# Nanobody mutations at the surface of an Hsp90 activator-like protein

A phenylalanine in a loop of the target, an Activator of Hsp90 ATPase-like protein from Flavobacterium, is the landmark of this site. The starting nanobody wraps its CDR3 loop around that ring, beside a nonpolar patch with charged residues at its rim. All structures and binding changes here come from prediction, not from experiment.

Target sequence: MSAKIIHKTVNLKASPERVWQVLLESPYIEEWYAEFGEDLKVETDWSPGSKYRVVDKNGFGMIGKIAENVPMKTLSIEPEGMVKDHKDDFESAEAKQLKGNRETYWLSETAEGTKLDIESACSEEYADMMADMWDKALVIIKKLSEK

Starting nanobody: QVQLVESGGGLVQAGGSLRLSCAVSGRTSRLYALGWFRQAPGKEREFVATILVIDGNTLYADSVKGRFTISRDTAKNMVFLQMNSLKIEDTALYYCAVVRVFRGIQDISGSSPDYWGQGTQVTVSS

Modelled complex:
């Protein structure tokens, strides 16, 4: 299965601390996560190596781990499987499509605030939809960051 | 919330064609796909084809690629499955379904879509 890398960059008129808050903390993360699933809830303590589990109201979502967390600089998540009907799924074709993928956020301080770079792997057949979802999520991230 | 009514099934000779229709009522979110699954006697339900609500992108099972085409009439809220070059192995009860989507990934396993129709029988004879 082929993976495509979606790369997005946005300049935010907000401190790296505020941007980091918007990316990781409730209620902000739920607001921009809404572009990727209905009523998504994230379960993680954000420490490197810890479980990262994000599930919608119907028990459908993703499980993986936090691969890297350097506060206000880099967050990287490594998907490992899906969640279906509230149960972890590492064996389905959908789950196996996720293996080897990464989703990484980088923050760089700029003269007017923060540059946010995102790379997110997805399968080739979903790439256009995922890129569109990221565009919409970034509008929300910018709005929340620049409050 | 969503109701699905299939039609267009029937008896057809191998090598022939058939077009299935699905009338969709109710509101589908942009985070769903509409599609077709099938179940032959004594077998598990299997994915056939889906079309994404948000952008119309399509996905097909390998066994039907090049022979089946899924399409949608958004104005009439209809989903279609054009089935060409039919084989005896295509004999099944065909269900229209709403498929969950998370971050672009569709739940195409043989387990439960959120909504289905009652099914329409397709029988391919030799």
């Amino acid at each position: 299965m082929s993976a495509k890398i979606i790369h997005k960059t946005v300049n935010l008129k907000a401190s790296p601390e505020r941007v980091w808050q918007v990316l990781l903390e409730s209620p902000y993360i739920e607001e921009w996560y809404a572009e990727f699933g209905e009523d998504l809830k994230v379960e993680t303590d954000w420490s490197p190596g810890s479980k990262y589990r994000v599930v919608d109201k119907n028990g459908f979502g993703m499980i993986g781990k936090i691969a890297e967390n350097v506060p206000m600089k880099t967050l990287s998540i490594e998907p490992e499987g899906m969640v279906k009907d509230h149960k972890d799924d590492f064996e389905s074709a959908e789950a196996k499509q996720l293996k080897g993928n990464r989703e990484t956020y980088w923050l760089s301080e700029t003269a007017e605030g923060t540059k946010l770079d995102i790379e997110s792997a997805c399968s080739e057949e979903y790439a256009d939809m995922m890129a569109d979802m990221w565009d919409k999520a970034l509008v929300i991230i910018k709005k929340l960051s620049e409050k | 919330q969503v109701q699905l009514v299939e039609s267009g099934g029937g008896l057809v000779q191998a090598g022939g064609s058939l077009r299935l229709s699905c009338a969709v009522s109710g509101r589908t979110s942009r985070l769903y796909a509409l599609g077709w699954f099938r179940q032959a006697p004594g077998k598990e339900r299997e994915f056939v084809a889906t079309i994404l609500v948000i952008d119309g992108n399509t996905l097909y099972a390998d066994s039907v690629k090049g022979r089946f085409t899924i399409s949608r009439d958004t104005a009439k809220n209809m989903v279609f499955l054009q089935m060409n070059s039919l084989k005896i192995e295509d004999t099944a009860l065909y269900y229209c379904a709403v498929v969950r989507v998370f971050r672009g990934i569709q739940d195409i396993s043989g387990s439960s879509p959120d909504y289905w129709g009652q099914g329409t029988q397709v029988t391919v004879s030799s």

Residues are numbered sequentially along each chain, without an antibody numbering scheme. Every mutation is in the nanobody, and each mutant is compared with its parent, the best design up to that point.

## CDR3 and the neighboring CDR2

Glutamine 106 to histidine with aspartate 107 to tryptophan makes computed binding fall sharply. In the parent, these CDR3 residues supply a backbone hydrogen bond to target Tyr126 and a salt bridge to target Lys84. Tryptophan cannot form that bridge, but the mutant has no reliable pose from which to judge the cause.

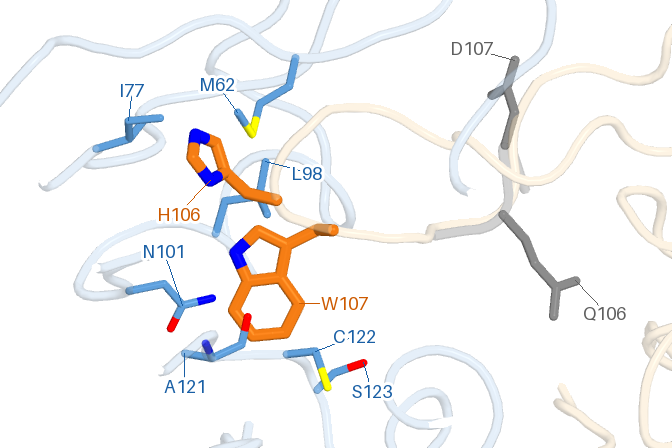
Glutamine 106 to histidine and aspartate 107 to tryptophan, overlaid on the parent's pose near target Met62, Leu98 and Asn101, with old side chains gray, new ones orange and target residues blue. Throughout, dashed lines are the polar contacts of just the one model drawn; only those that persist from model to model count as bonds in the text.

Leucine 52 to phenylalanine with phenylalanine 102 to tyrosine leaves computed binding about level. In CDR2, Phe52 adds target Tyr126 to the existing contact with Met129. Tyr102 covers much the same target surface as before, including Leu40, Val54 and Phe60, which suggests that the hydroxyl is tolerated. The parent stays.

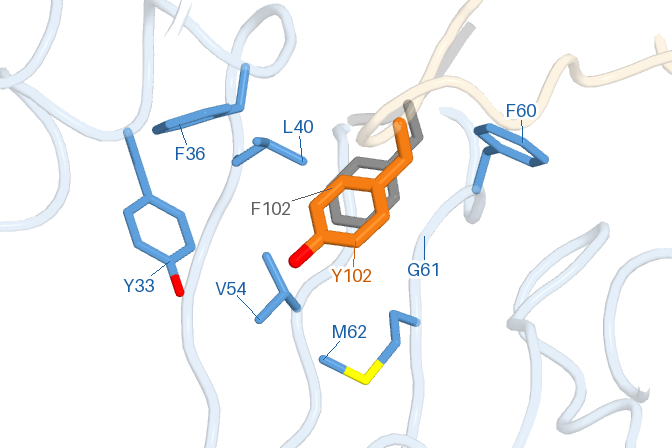
Phenylalanine 102 to tyrosine, with target Leu40, Val54, Phe60 and Met62.

Leucine 52 to methionine with leucine 59 to serine is also computed to be neutral. Met52 preserves the contact with target Met129. Ser59 replaces a glancing contact with a hydrogen bond to target Glu125, perhaps too exposed to water to add much. Neither is kept.

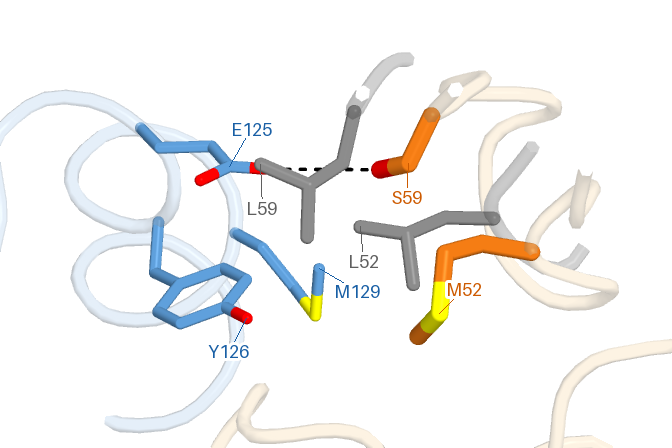
Leucine 52 to methionine and leucine 59 to serine, with target Glu125, Tyr126 and Met129.

Phenylalanine 102 to proline with arginine 103 to leucine gives a far poorer predicted binder, whose placement is uncertain. The parent's Phe102 fills the nonpolar patch, while Arg103 pairs with target Glu103 and bonds backbone to backbone with target Phe36. Proline may distort this stretch, and leucine cannot supply the charge.

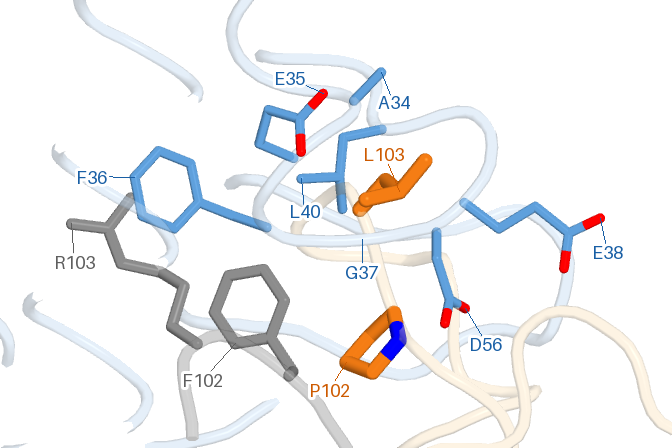
Phenylalanine 102 to proline and arginine 103 to leucine, overlaid on the parent's pose near target Phe36, Gly37 and Leu40.

The next mutant combines leucine 52 to isoleucine, phenylalanine 102 to valine, arginine 103 to phenylalanine and glutamine 106 to isoleucine. Computed binding rises sharply, and this becomes the parent. Phe103 gives up the salt bridge but retains the backbone bond and lies against target Tyr33, Phe36, Leu40 and Val54. The smaller Val102 stays beside target Phe60, and both isoleucines touch target Tyr126. As the pose shifts, nanobody Tyr32 engages target Met129 and Asp132. Moving the ring from 102 to 103 plausibly fits the patch better, although no mutation is tested alone.

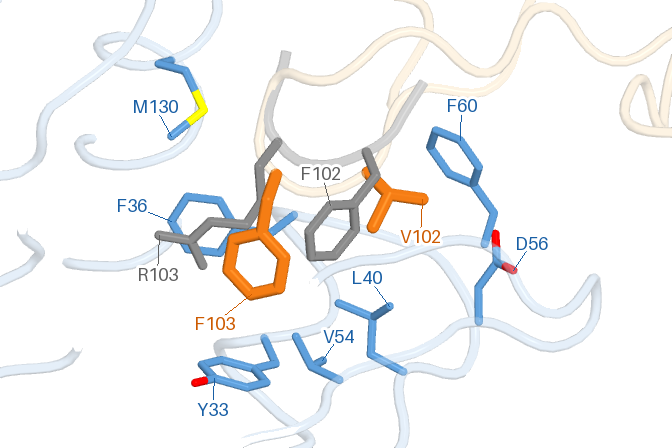
Phenylalanine 102 to valine and arginine 103 to phenylalanine, with target Tyr33, Phe36, Leu40, Val54 and Phe60.

## The nonpolar patch and its flanking helices

Arginine 100 to tyrosine with isoleucine 105 to leucine is computed to be unfavorable. Position 100 trades salt bridges with target Glu38 and Asp56 for contact with Asn58 and Phe60, while Leu105 adds target Met62. The nanobody moves, and its Tyr32 leaves target Met129 and Asp132, a loss that may outweigh the new packing.

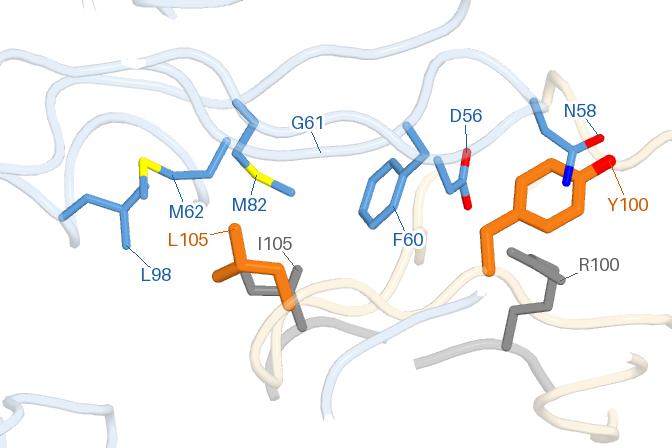
Arginine 100 to tyrosine and isoleucine 105 to leucine, with target Asp56, Asn58, Phe60, Met62 and Met82.

Together, tyrosine 32 to arginine, isoleucine 52 to leucine, phenylalanine 103 to methionine and glycine 104 to proline send computed binding far down. In a shifted pose, Met103 loses target Tyr33 and Phe36, including the backbone bond, and Leu52 disengages. Arg32 bonds to the backbone of target Glu35 but lacks tyrosine's bond to Asp132. Pro104 reaches target Phe36, Met130 and Trp134, yet its rigidity may displace the loop.

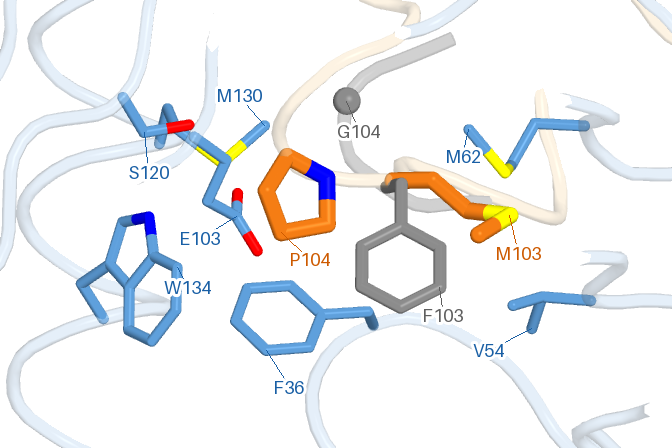
Phenylalanine 103 to methionine and glycine 104 to proline, with target Phe36, Val54, Met130 and Trp134.

With valine 102 to phenylalanine and phenylalanine 103 to lysine, computed binding goes down. The pair recreates the starting arrangement, with a ring on target Val54 and Met62 and a salt bridge to target Glu103. The backbone bond survives, but position 103 loses target Tyr33, Leu40 and Val54. Aromatic packing there appears more valuable than the charge pair.

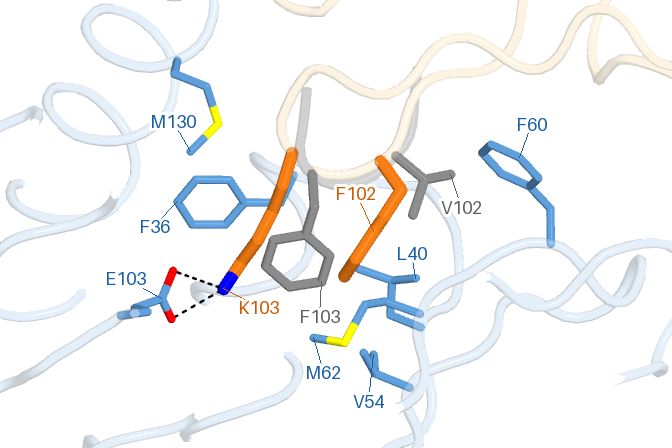
Valine 102 to phenylalanine and phenylalanine 103 to lysine, with target Phe36, Val54, Phe60 and Glu103.

Arginine 30 to asparagine, tyrosine 32 to glutamate, isoleucine 52 to phenylalanine and isoleucine 105 to valine yield a much poorer predicted binder. In CDR1, Asn30 lets go of target Ala34, and Glu32 loses the hydrogen bonds to target Asp132 and Lys136. A carboxylate probably sits badly near target Glu35 and Asp132. Phe52 adds target Glu125, but the shorter Val105 no longer reaches Phe60 of the target.

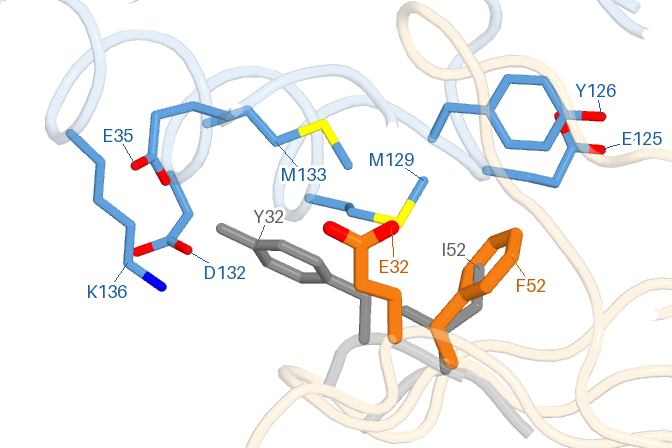
Tyrosine 32 to glutamate and isoleucine 52 to phenylalanine, with target Glu35, Tyr126, Met129 and Asp132.

Isoleucine 106 to lysine with aspartate 107 to tyrosine is computed to be strongly unfavorable. The original residues rest on target Tyr126 and Phe60, respectively. Charge at 106 or bulk at 107 could disturb that fit, but no dependable pose emerges to distinguish them.

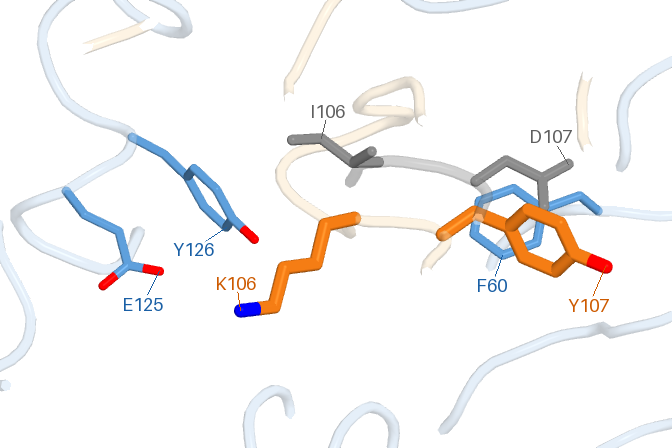
Isoleucine 106 to lysine and aspartate 107 to tyrosine, with target Phe60, Glu125 and Tyr126.

Computed binding drops steeply with isoleucine 52 to leucine, isoleucine 54 to leucine, phenylalanine 103 to valine and isoleucine 105 to threonine. The pose changes, and Val103 only grazes the patch that the ring filled. Leu52 loses target Tyr126, Leu54 leaves the helix carrying target Asp128 and Met129, and Thr105 leaves target Phe60 and Met82. Packing thus erodes in both CDR2 and CDR3.

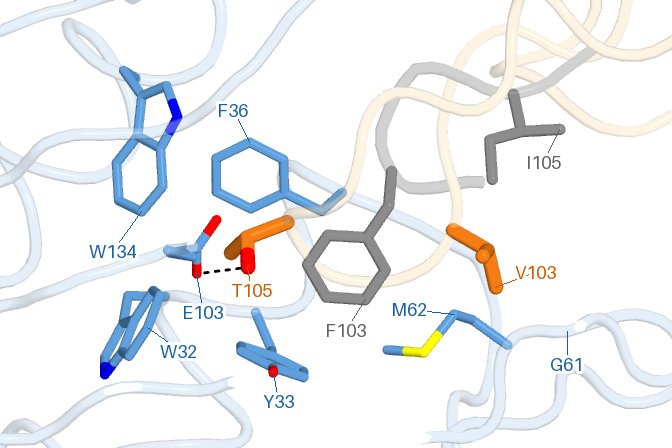
Phenylalanine 103 to valine and isoleucine 105 to threonine, with target Tyr33, Phe36 and Met62.

## The polar rim and adjoining contacts

Tyrosine 32 to arginine with arginine 100 to asparagine produces a better predicted binder, which takes over as parent. Arg32 keeps tyrosine's packing on target Met129 and Met133 and forms salt bridges with target Glu35 and Asp132, despite nearby Lys136. Asn100 replaces its predecessor's salt bridges with a hydrogen bond to target Asp56, removing a positive charge near target Lys57. Arg32 lacked these bridges in the earlier mutant, so its value probably depends on the surrounding pose.

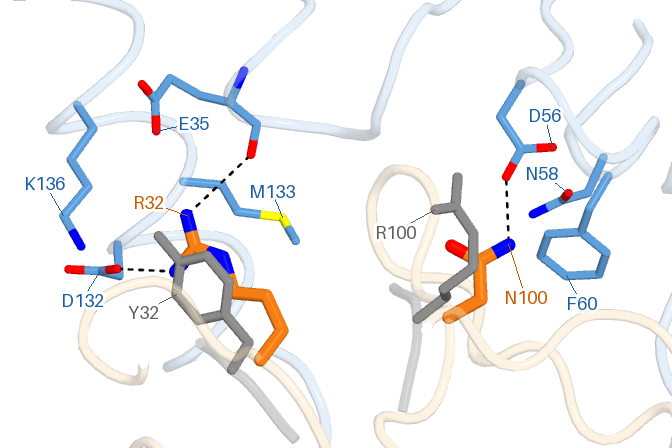
Tyrosine 32 to arginine and arginine 100 to asparagine, with target Glu35, Asp56, Asp132 and Lys136.

Asparagine 57 to proline with serine 112 to threonine raises computed binding, and both are carried forward. Pro57 exchanges a hydrogen bond to the backbone of target Glu125 for packing against Glu125 and Tyr126, and may also stiffen CDR2. Thr112 maintains contact with target Asn58 and adds a backbone hydrogen bond to it.

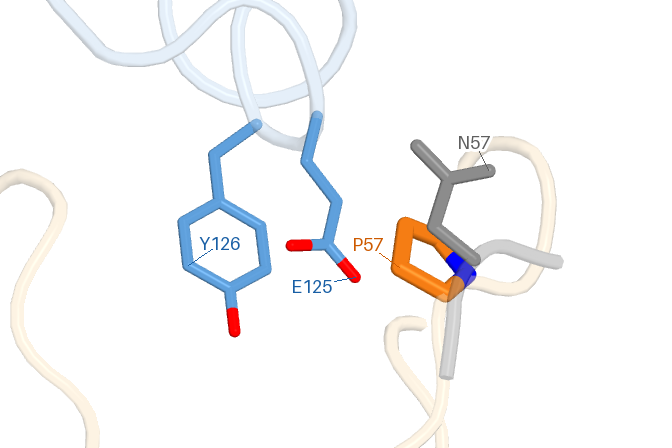
Asparagine 57 to proline, with target Glu125 and Tyr126.

Arginine 32 to valine, threonine 58 to lysine, asparagine 100 to phenylalanine and threonine 112 to asparagine are together computed to be very unfavorable. Val32 loses all of arginine's steady contacts, while position 58 has none before or after. Phe100 touches target Asn58 but forfeits the bond to Asp56, and Asn112 only brushes target Asn58. The pose shifts and nanobody Ile54 detaches, suggesting a weakened hold on the helix around target Asp132.

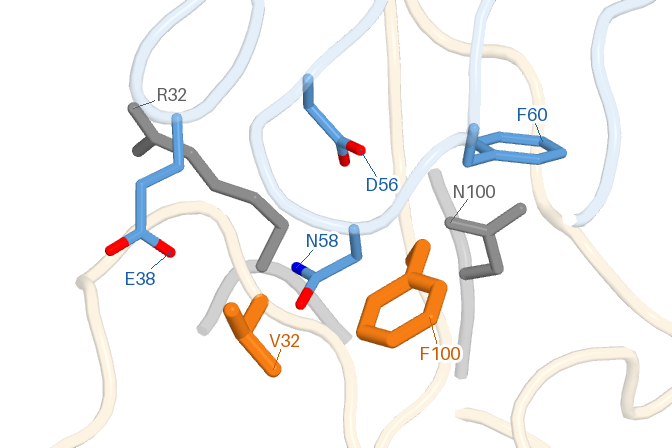
Arginine 32 to valine and asparagine 100 to phenylalanine, with the parent overlaid on the new pose near target Glu38, Asp56, Asn58 and Phe60.

Valine 102 to phenylalanine with phenylalanine 103 to lysine, now in this later parent, lowers computed binding greatly. Again Phe102 spreads over the patch, and Lys103 trades target Tyr33 and Val54 for a salt bridge with target Glu103. The contacts do not explain why the penalty is larger here.

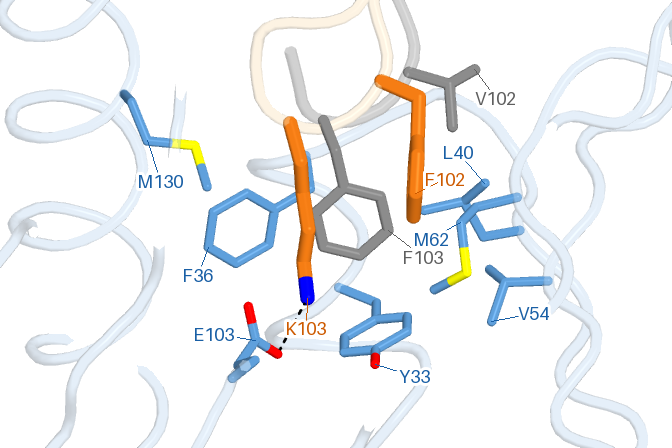
Valine 102 to phenylalanine and phenylalanine 103 to lysine, with target Tyr33, Phe36, Val54 and Glu103.

Arginine 32 to leucine with phenylalanine 103 to serine makes a far poorer predicted binder. Leu32 touches target Met133 but cannot form the salt bridges, and nanobody Ile54 again detaches. Ser103 retains the backbone bond to target Phe36 without the ring's packing, so that bond appears insufficient to offset the losses.

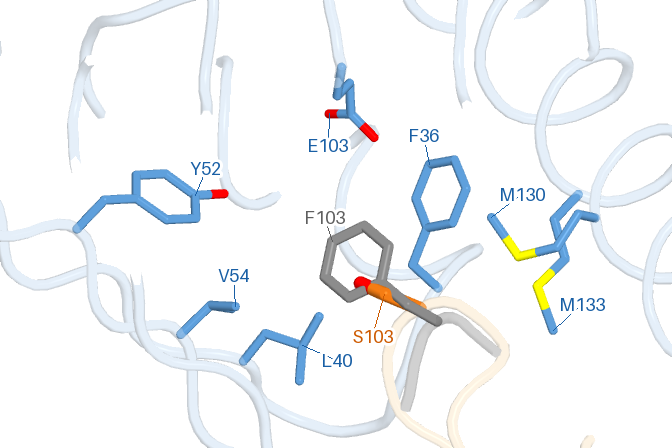
Phenylalanine 103 to serine, with target Phe36, Leu40 and Val54.

## The assembled interface

The best design is the mutant that introduces Pro57 and Thr112, and it inherits Arg32, Ile52, Asn100, Val102, Phe103 and Ile106. It is a far better predicted binder than the starting nanobody, and its interface is modelled with confidence.

Final nanobody: QVQLVESGGGLVQAGGSLRLSCAVSGRTSRLRALGWFRQAPGKEREFVATIIVIDGPTLYADSVKGRFTISRDTAKNMVFLQMNSLKIEDTALYYCAVVNVVFGIIDISGSTPDYWGQGTQVTVSS

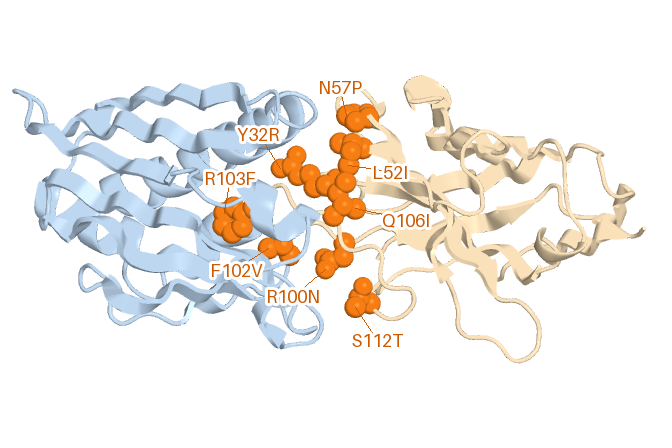
The final complex, with the target pale blue, the nanobody pale orange and side chains that differ from the start as orange spheres.

Because mutations always come in groups, the preferences at single positions are inferences. The predictions favor phenylalanine at nanobody position 103, against target Tyr33, Phe36 and Val54, with a small nonpolar neighbor at 102. They favor isoleucines at 52, 54, 105 and 106 to cover target Phe60, Tyr126 and Met129, and proline at 57 beside target Tyr126. At the rim, they favor arginine at 32 between target Glu35 and Asp132, and neutral hydrogen-bonding residues at 100 and 112 facing target Asp56 and Asn58.

The predictions disfavor combinations that replace the ring at 103, put an acidic or aliphatic residue at 32, shorten 105, introduce proline at 102 or 104, or place large aromatics at 100 or 107.